# Fitting a minibinder to the W10 face of YjcQ

The target is the bacterial protein YjcQ: MLKIYDKAQWHIDGGEDKISVVDKLKIILYFLLDRGLLSSEGKEIVDLGIDSSISIHEKMLTQEGQKFMDEYYDKVIGKSKKEIIAALEKDFDDFRL

The starting design is an 86-residue minibinder: SKSVKQRVRERLDKILSRFEKEMGMEVPDEVLNDPIFKAKMDRVQKAIEELPDEDNDEALMKELNSDLYTIAKKLDEYAEKVRAAQ

Structure prediction before any mutation:
């Protein structure tokens, strides 16, 4: 079964604003792209554009990206946009050690 | 100006109705008996049953939105599991 880390629709179902949810997931996906953690499929999906149908799943990630997301992503889900950036940066620094 | 109770009920109904429409089935026992799903569903249903009709506690609403997120996630994970087995 394909592991899905998050979907925009899950947050929208929970009552969050569509634009705000998409913006948060863009931050996460661009962070992963910038750190070389997206697979070729992940890069193609981001290039096509991120909208409210987006999910973050294991095939979008390199093996290293999967390990990072497995360990750290649940800690990030509930954070604000500002908090997510700082948390991801700290987690990636910890991950690389 | 809908109460917390009304908003939570409406969101839960939408989530469950979409699952039933897309899957052609009621929520199965495998999902209902998942401890995390059960805990979140119990809290949401308790809020629907027990909150006053005039309650506008936005901190409570935020907590219940998180529960609704988890409910939606668990249902979708089951749906993907079924599709992958077909």
């Amino acid at each position: 079964m394909l592991k899905i880390y998050d979907k925009a629709q899950w947050h929208i179902d929970g009552g969050e604003d569509k634009i705000s949810v998409v913006d948060k997931l863009k931050i996460i996906l661009y962070f992963l792209l910038d750190r070389g953690l997206l697979s070729s499929e992940g890069k193609e999906i981001v290039d096509l554009g991120i909208d409210s149908s987006i999910s973050i799943h294991e095939k979008m990630l390199t093996q290293e990206g999967q390990k990072f997301m497995d360990e750290y992503y649940d800690k990030v889900i509930g954070k604000s946009k500002k908090e997510i950036i700082a948390a991801l940066e700290k987690d990636f620094d910890d991950f690389r050690l | 100006s809908k109460s917390v109770k009304q908003r939570v009920r409406e969101r839960l109904d939408k989530i469950l109705s979409r699952f039933e429409k897309e899957m052609g089935m009621e929520v199965p026992d495998e999902v209902l008996n998942d401890p995390i799903f059960k805990a979140k569903m119990d809290r949401v249903q308790k809020a629907i049953e027990e909150l006053p009709d005039e309650d506008n506690d936005e901190a409570l609403m935020k907590e219940l939105n998180s529960d609704l997120y988890t409910i939606a996630k668990k249902l979708d994970e089951y749906a993907e599991k079924v599709r992958a087995a077909q």

The site centres on a helical stretch of the target, Q9 to G14, flanked by Y5, D6 and K7 on a strand and G15 and E16 in a loop. The target's M1 and D74 lie nearby. The binder approaches with its helices 1 and 4.

All structures and effects on binding here are computed, not measured. Each round makes substitutions in the parent sequence, the best binder so far, and is judged against it.

## Helix 4 and the target's K7 and W10

Binder L68 grazes the target's D13 and G14, while D76 forms a salt bridge with target K7 and a hydrogen bond with W10. Suppose L68G+D76E were introduced: what would happen to binding? It would likely weaken sharply, and the model cannot place the variant with confidence. Glycine may loosen the helix, and glutamate may overshoot aspartate's partners.

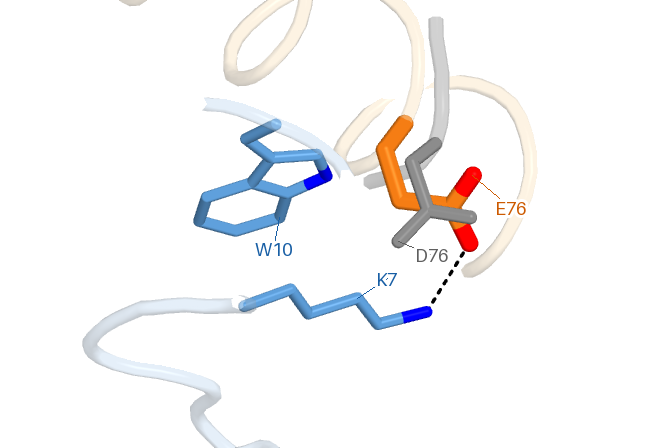
D76E beside target K7 and W10, with the old side chain gray, the new one orange and target residues blue. These views use one predicted model apiece and draw its polar contacts as dashes; the description keeps to bonds found in a majority of the models.

Binder E80 leans on the target's I4 and shares K7 with D76. Would you keep D76N+E80D or drop it? Drop it: predicted binding suffers badly, with no reliable docking. One acid loses its charge and the other its reach, which plausibly loosens the hold on the lysine.

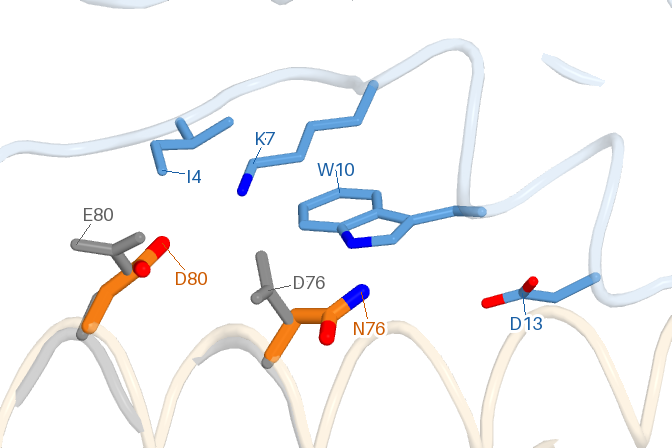
D76N+E80D laid onto the parent's pose, with target I4, K7, W10 and D13.

Binder R18 forms a salt bridge with target D13. Y69 hydrogen-bonds to the target's D6 and rests against W10, H11 and I77. Any penalty from R18S+Y69L? Yes, a large predicted one, leaving the complex uncertain. Serine lacks the charge and leucine the hydroxyl, so two polar links probably go at once.

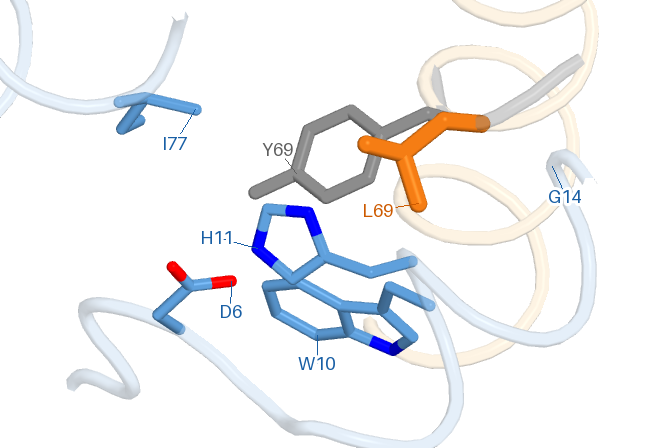
Y69L laid onto the parent's pose, with target D6, W10, H11, G14 and I77.

Binder K73 lies against target W10, and L68 sits at the edge of the site. Does L68V+K73L make the binder less effective? Yes, far less in the prediction, which finds no dependable arrangement. Valine is a poorer helix former, and leucine may cover the tryptophan less well than lysine's long chain.

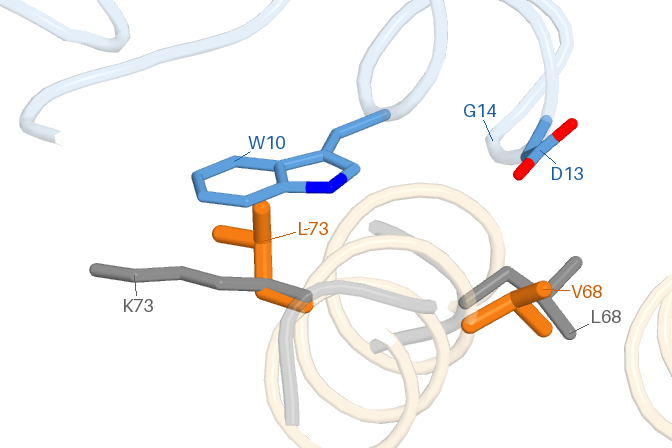
L68V+K73L laid onto the parent's pose, with target W10, D13 and G14.

## Around the target's D13, G14 and G15

Binder I15 and A72 both touch target D13. What would I15Q+A72L do to binding? It would probably fall steeply, as no convincing complex emerges. Alanine may occupy a gap too tight for leucine, though the loss of isoleucine could matter too.

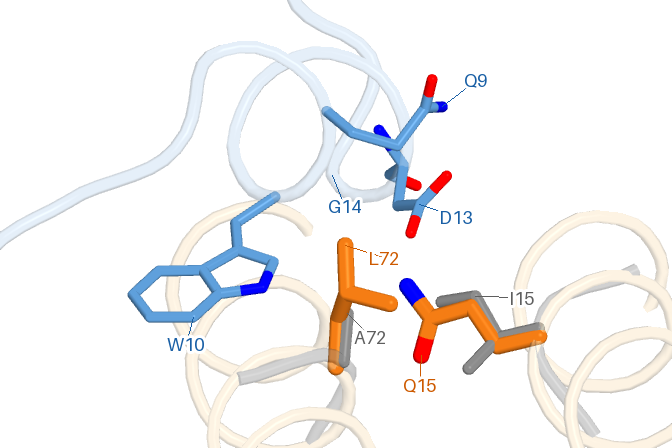
I15Q+A72L laid onto the parent's pose, with target Q9, W10, D13 and G14.

Binder R11 rests on target G15, and K73 on W10. Is R11N+K73L one to keep? No, predicted binding drops heavily and the placement is unreliable. Asparagine may be too short to reach the loop, but K73L, shared with an earlier loss, is also suspect.

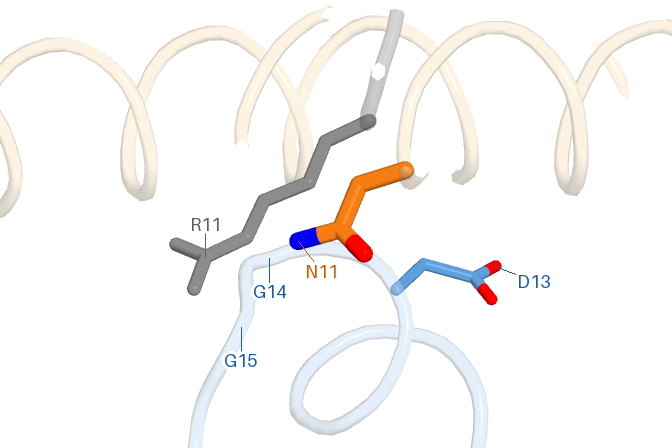
R11N near target D13, G14 and G15.

Binder Y69 spans the target's D6, W10 and H11, with A72 beside it against D13. Does Y69L+A72L carry a cost? Yes, a heavy computed one, with no trustworthy docking. Extra hydrophobic side chains apparently cannot make up for a changed shape and a missing hydroxyl.

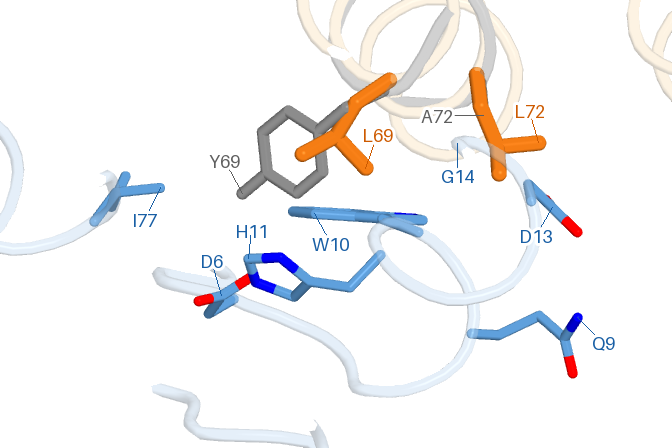
Y69L+A72L laid onto the parent's pose, with target D6, Q9, W10, H11, D13, G14 and I77.

Binder L68 brushes target G14, and Y69 bonds to D6. Is the binder less effective with L68M+Y69E? Much less, the model suggests, and it cannot settle on a complex. Glutamate removes the ring and could repel the target's aspartate, which makes methionine hard to judge.

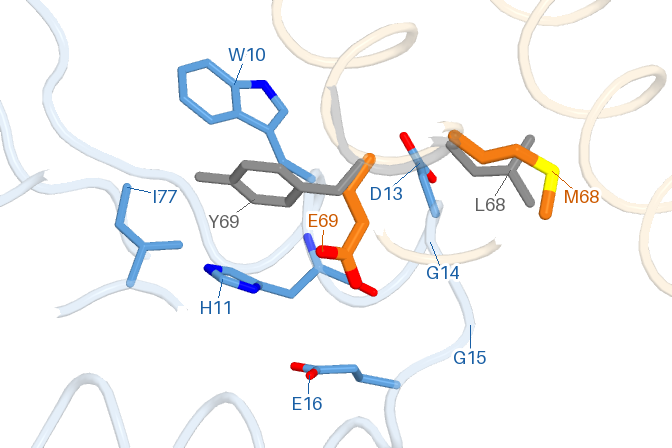
L68M+Y69E laid onto the parent's pose, with target W10, H11, D13, G14, G15, E16 and I77.

Binder L68 only skims the target's D13 and G14, and E77 only skims its M1. Suppose we try L68Q+E77Q: what happens? Binding would likely improve greatly, and this becomes the parent sequence. Q68 settles against target G14, as does binder R11, while Q77 brushes W10. D76 loses some contact with K7 but keeps the salt bridge. An amide may suit glycine's exposed backbone better than leucine does, and removing a negative charge may help, but neither substitution is tested alone.

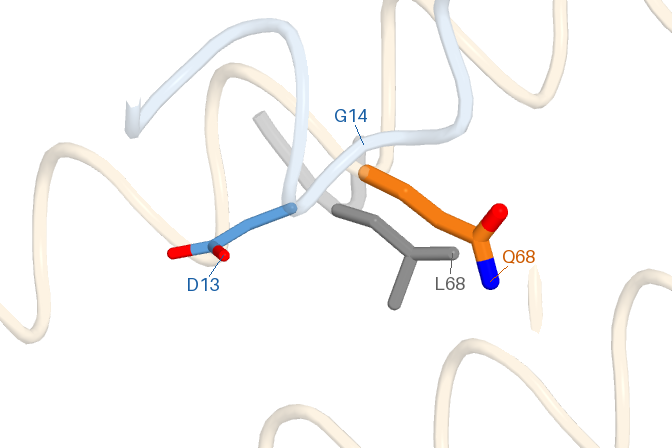
L68Q beside target D13 and G14.

## Helix 1 and the middle of helix 4

The binder's V8 and its own D13 have no lasting contact with the target. Would you keep V8T+D13N? Drop it, since predicted binding declines. The new residues also stay clear of the target, yet binder Q68 loses its contact with G14. The effect may be indirect, perhaps through how helix 1 sits.

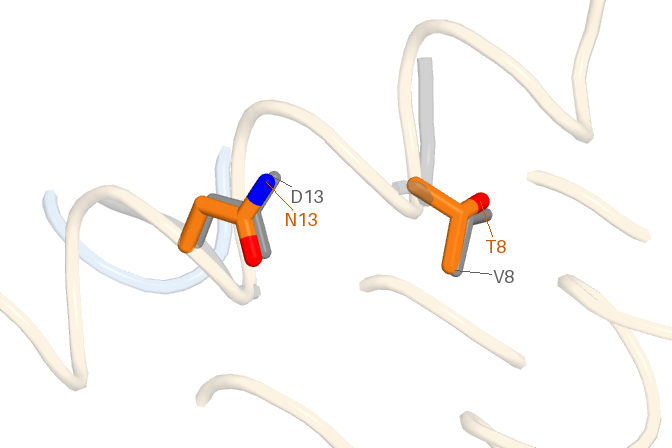
V8T+D13N, with no target residue close enough to draw.

Binder A72 meets target D13, and K73 meets W10. Any penalty from A72D+K73F? A large one is predicted, and the docking is uncertain. Aspartate adds bulk and a like charge beside the target's D13, which could outweigh anything a new ring offers W10.

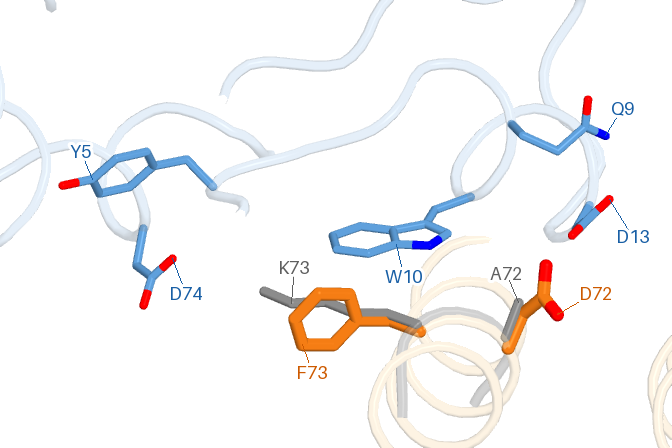
A72D+K73F laid onto the parent's pose, with target Y5, Q9, W10, D13 and D74.

Binder Y69 hydrogen-bonds to target D6, while D76 holds K7 and W10. Does Y69F+D76E make the binder less effective? Yes, far less by the calculation, with no credible placement. The ring and the charge both survive, so the hydroxyl, the acid's exact length or both seem to matter.

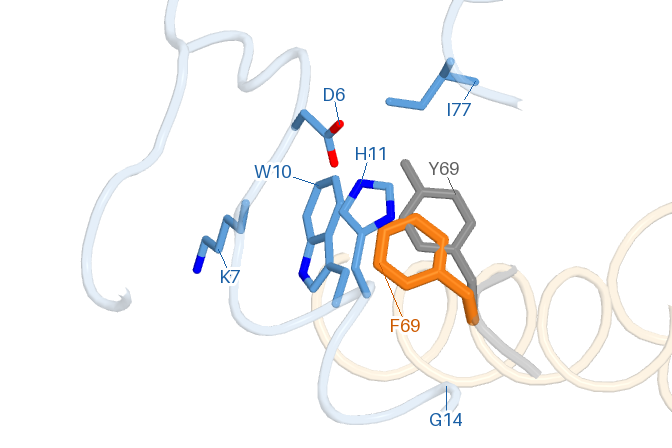
Y69F laid onto the parent's pose, with target D6, K7, W10, H11, G14 and I77.

Return to binder A72, on target D13, and K73, on W10. What would A72F+K73R do? Binding would probably weaken greatly, and the complex is again unresolved. Arginine preserves the charge, making crowding by phenylalanine the likelier, though unproven, cause.

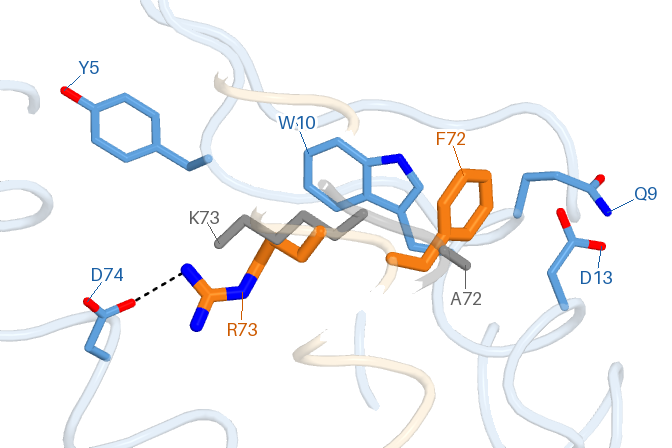
A72F+K73R with target Y5, Q9, W10, D13 and D74.

Binder R18 pairs with target D13, and K81 touches M1. Keep R18K+K81R or drop it? Keep it: predicted binding improves, and both substitutions join the parent sequence. K18 maintains the salt bridge and R81 still touches M1. Both charges are conserved, and the contacts do not explain the gain.

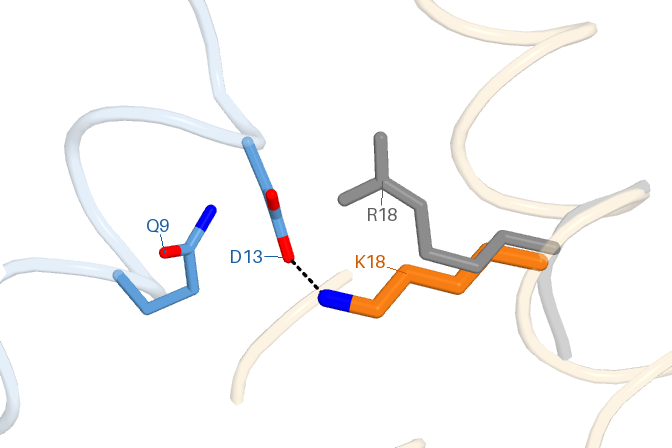
R18K near target Q9 and D13.

## The target's D6 and H11, and the edges of the site

Binder Y69 covers the target's D6, W10 and H11, and D76 bonds to K7 and W10. Is there a penalty for Y69L+D76F? Yes, a severe one in the model, which gives no firm placement. Neither new side chain can supply the polar bonds of the one it replaces.

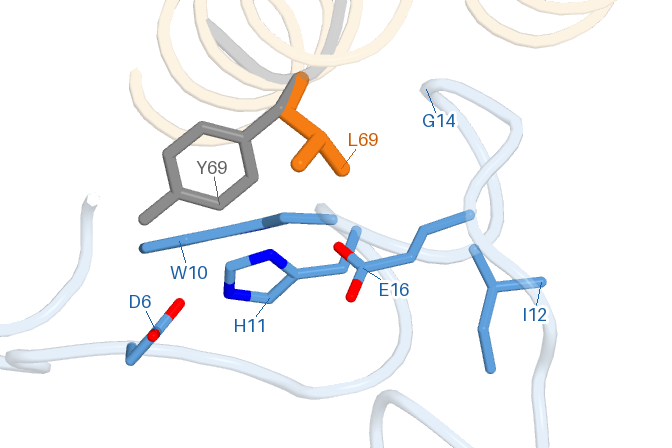
Y69L laid onto the parent's pose, with target D6, W10, H11, I12, G14 and E16.

Binder N65 touches target G14 and hydrogen-bonds to the backbone of G15, while Y69 bonds to D6. Does N65M+Y69L leave the binder less effective? Yes, it is predicted to be far weaker. M65 still touches target G15, L69 meets W10, H11 and I77, and binder K73 gains a salt bridge with target D74. Both hydrogen bonds are gone, however, and the remaining contacts apparently cannot compensate.

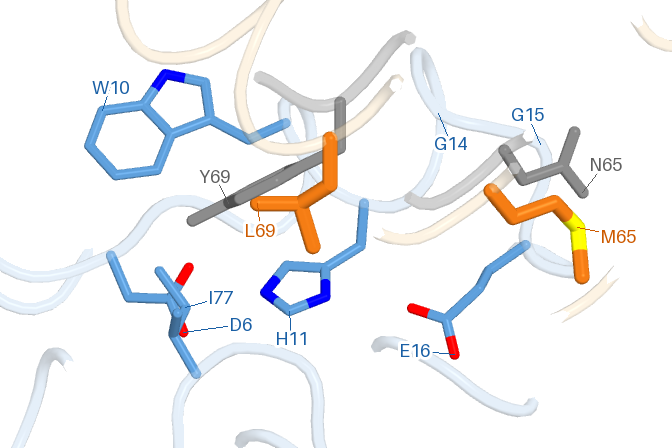
N65M+Y69L with target D6, W10, H11, G14, G15, E16 and I77.

Binder K18 pairs with target D13, and Y69 lies across D6, W10 and H11. Suppose K18N+Y69G were introduced: how would binding respond? It would probably weaken. N18 loses steady contact and G69 only brushes target W10 and G14, which likely accounts for the decline. The contacts do not explain why it is milder than in the other rounds that replace Y69.

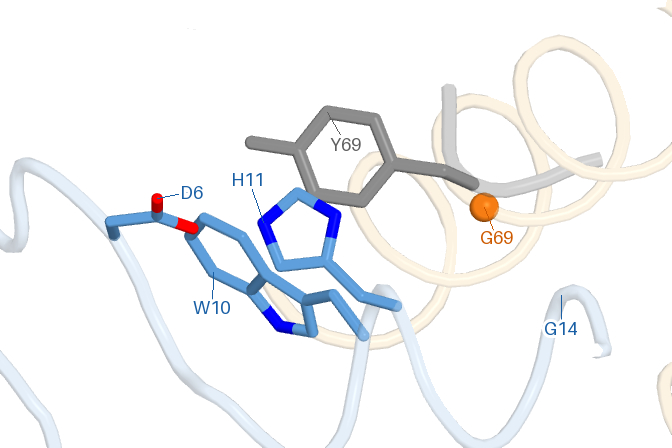
Y69G with target D6, W10, H11 and G14.

Binder E20, in helix 1, and D55, in a loop, make no lasting target contact. Would you keep E20K+D55L? Either way, predicted binding hardly shifts, so the parent sequence stays. Both new residues remain off the interface, which probably explains the tolerance.

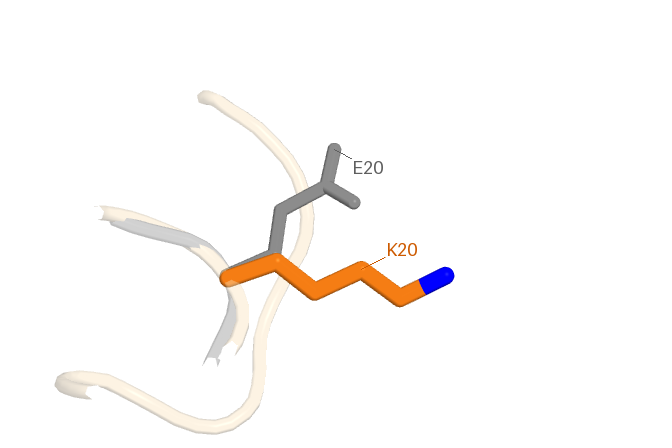
E20K, with no target residue close enough to draw.

Binder K73 rests on target W10, and R81 on M1. Any penalty from K73R+R81I? Yes, the model predicts one. Both contacts persist, and binder Y69 even gains one with target I77, so contacts do not account for the loss. The bulkier head at 73 or the lost charge at 81 could be responsible.

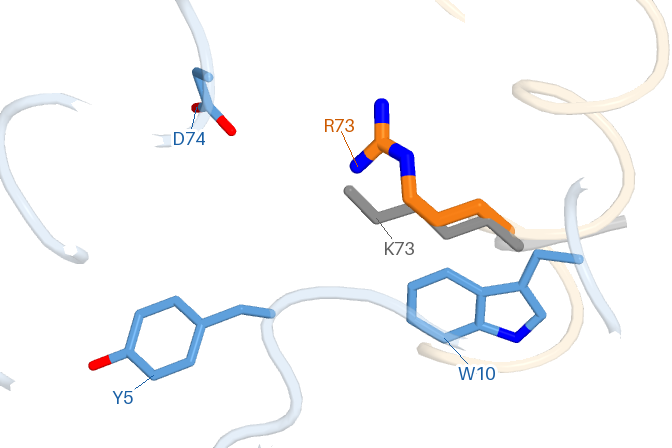
K73R with target Y5, W10 and D74.

## What YjcQ wants from a binder

The best design carries R18K+L68Q+E77Q+K81R and is predicted to bind far better than the start, with a confidently modelled interface: SKSVKQRVRERLDKILSKFEKEMGMEVPDEVLNDPIFKAKMDRVQKAIEELPDEDNDEALMKELNSDQYTIAKKLDQYAERVRAAQ

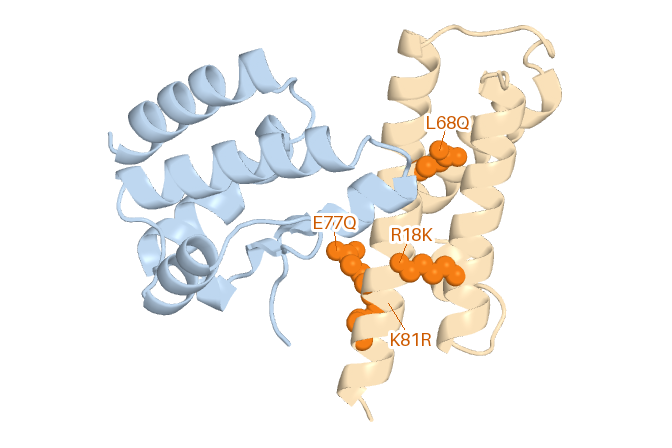
The final complex, target pale blue and binder pale orange, with side chains that differ from the start as orange spheres.

The predictions favor surrounding the target's W10 with binder Y69, K73, D76 and Q77. Tyrosine at 69 offers both a ring and a hydroxyl for target D6, and aspartate at 76 serves both K7 and W10. Every variant replacing Y69, K73 or D76 fares worse, although each carries a second substitution.

Along the target's G14 and G15, the models favor amides: binder N65 hydrogen-bonds to the backbone of G15 and, in the final complex, Q68 to that of G14, with R11 alongside. Target D13 appears to suit a positive charge at binder position 18, supported by I15. At the far end, binder R81 and A84 cover target M1.

The predictions argue against enlarging binder A72, exchanging hydrogen-bonding side chains for hydrophobic ones, or resizing the acid at 76. They also suggest care away from the interface, where one pair of substitutions is tolerated and another is not.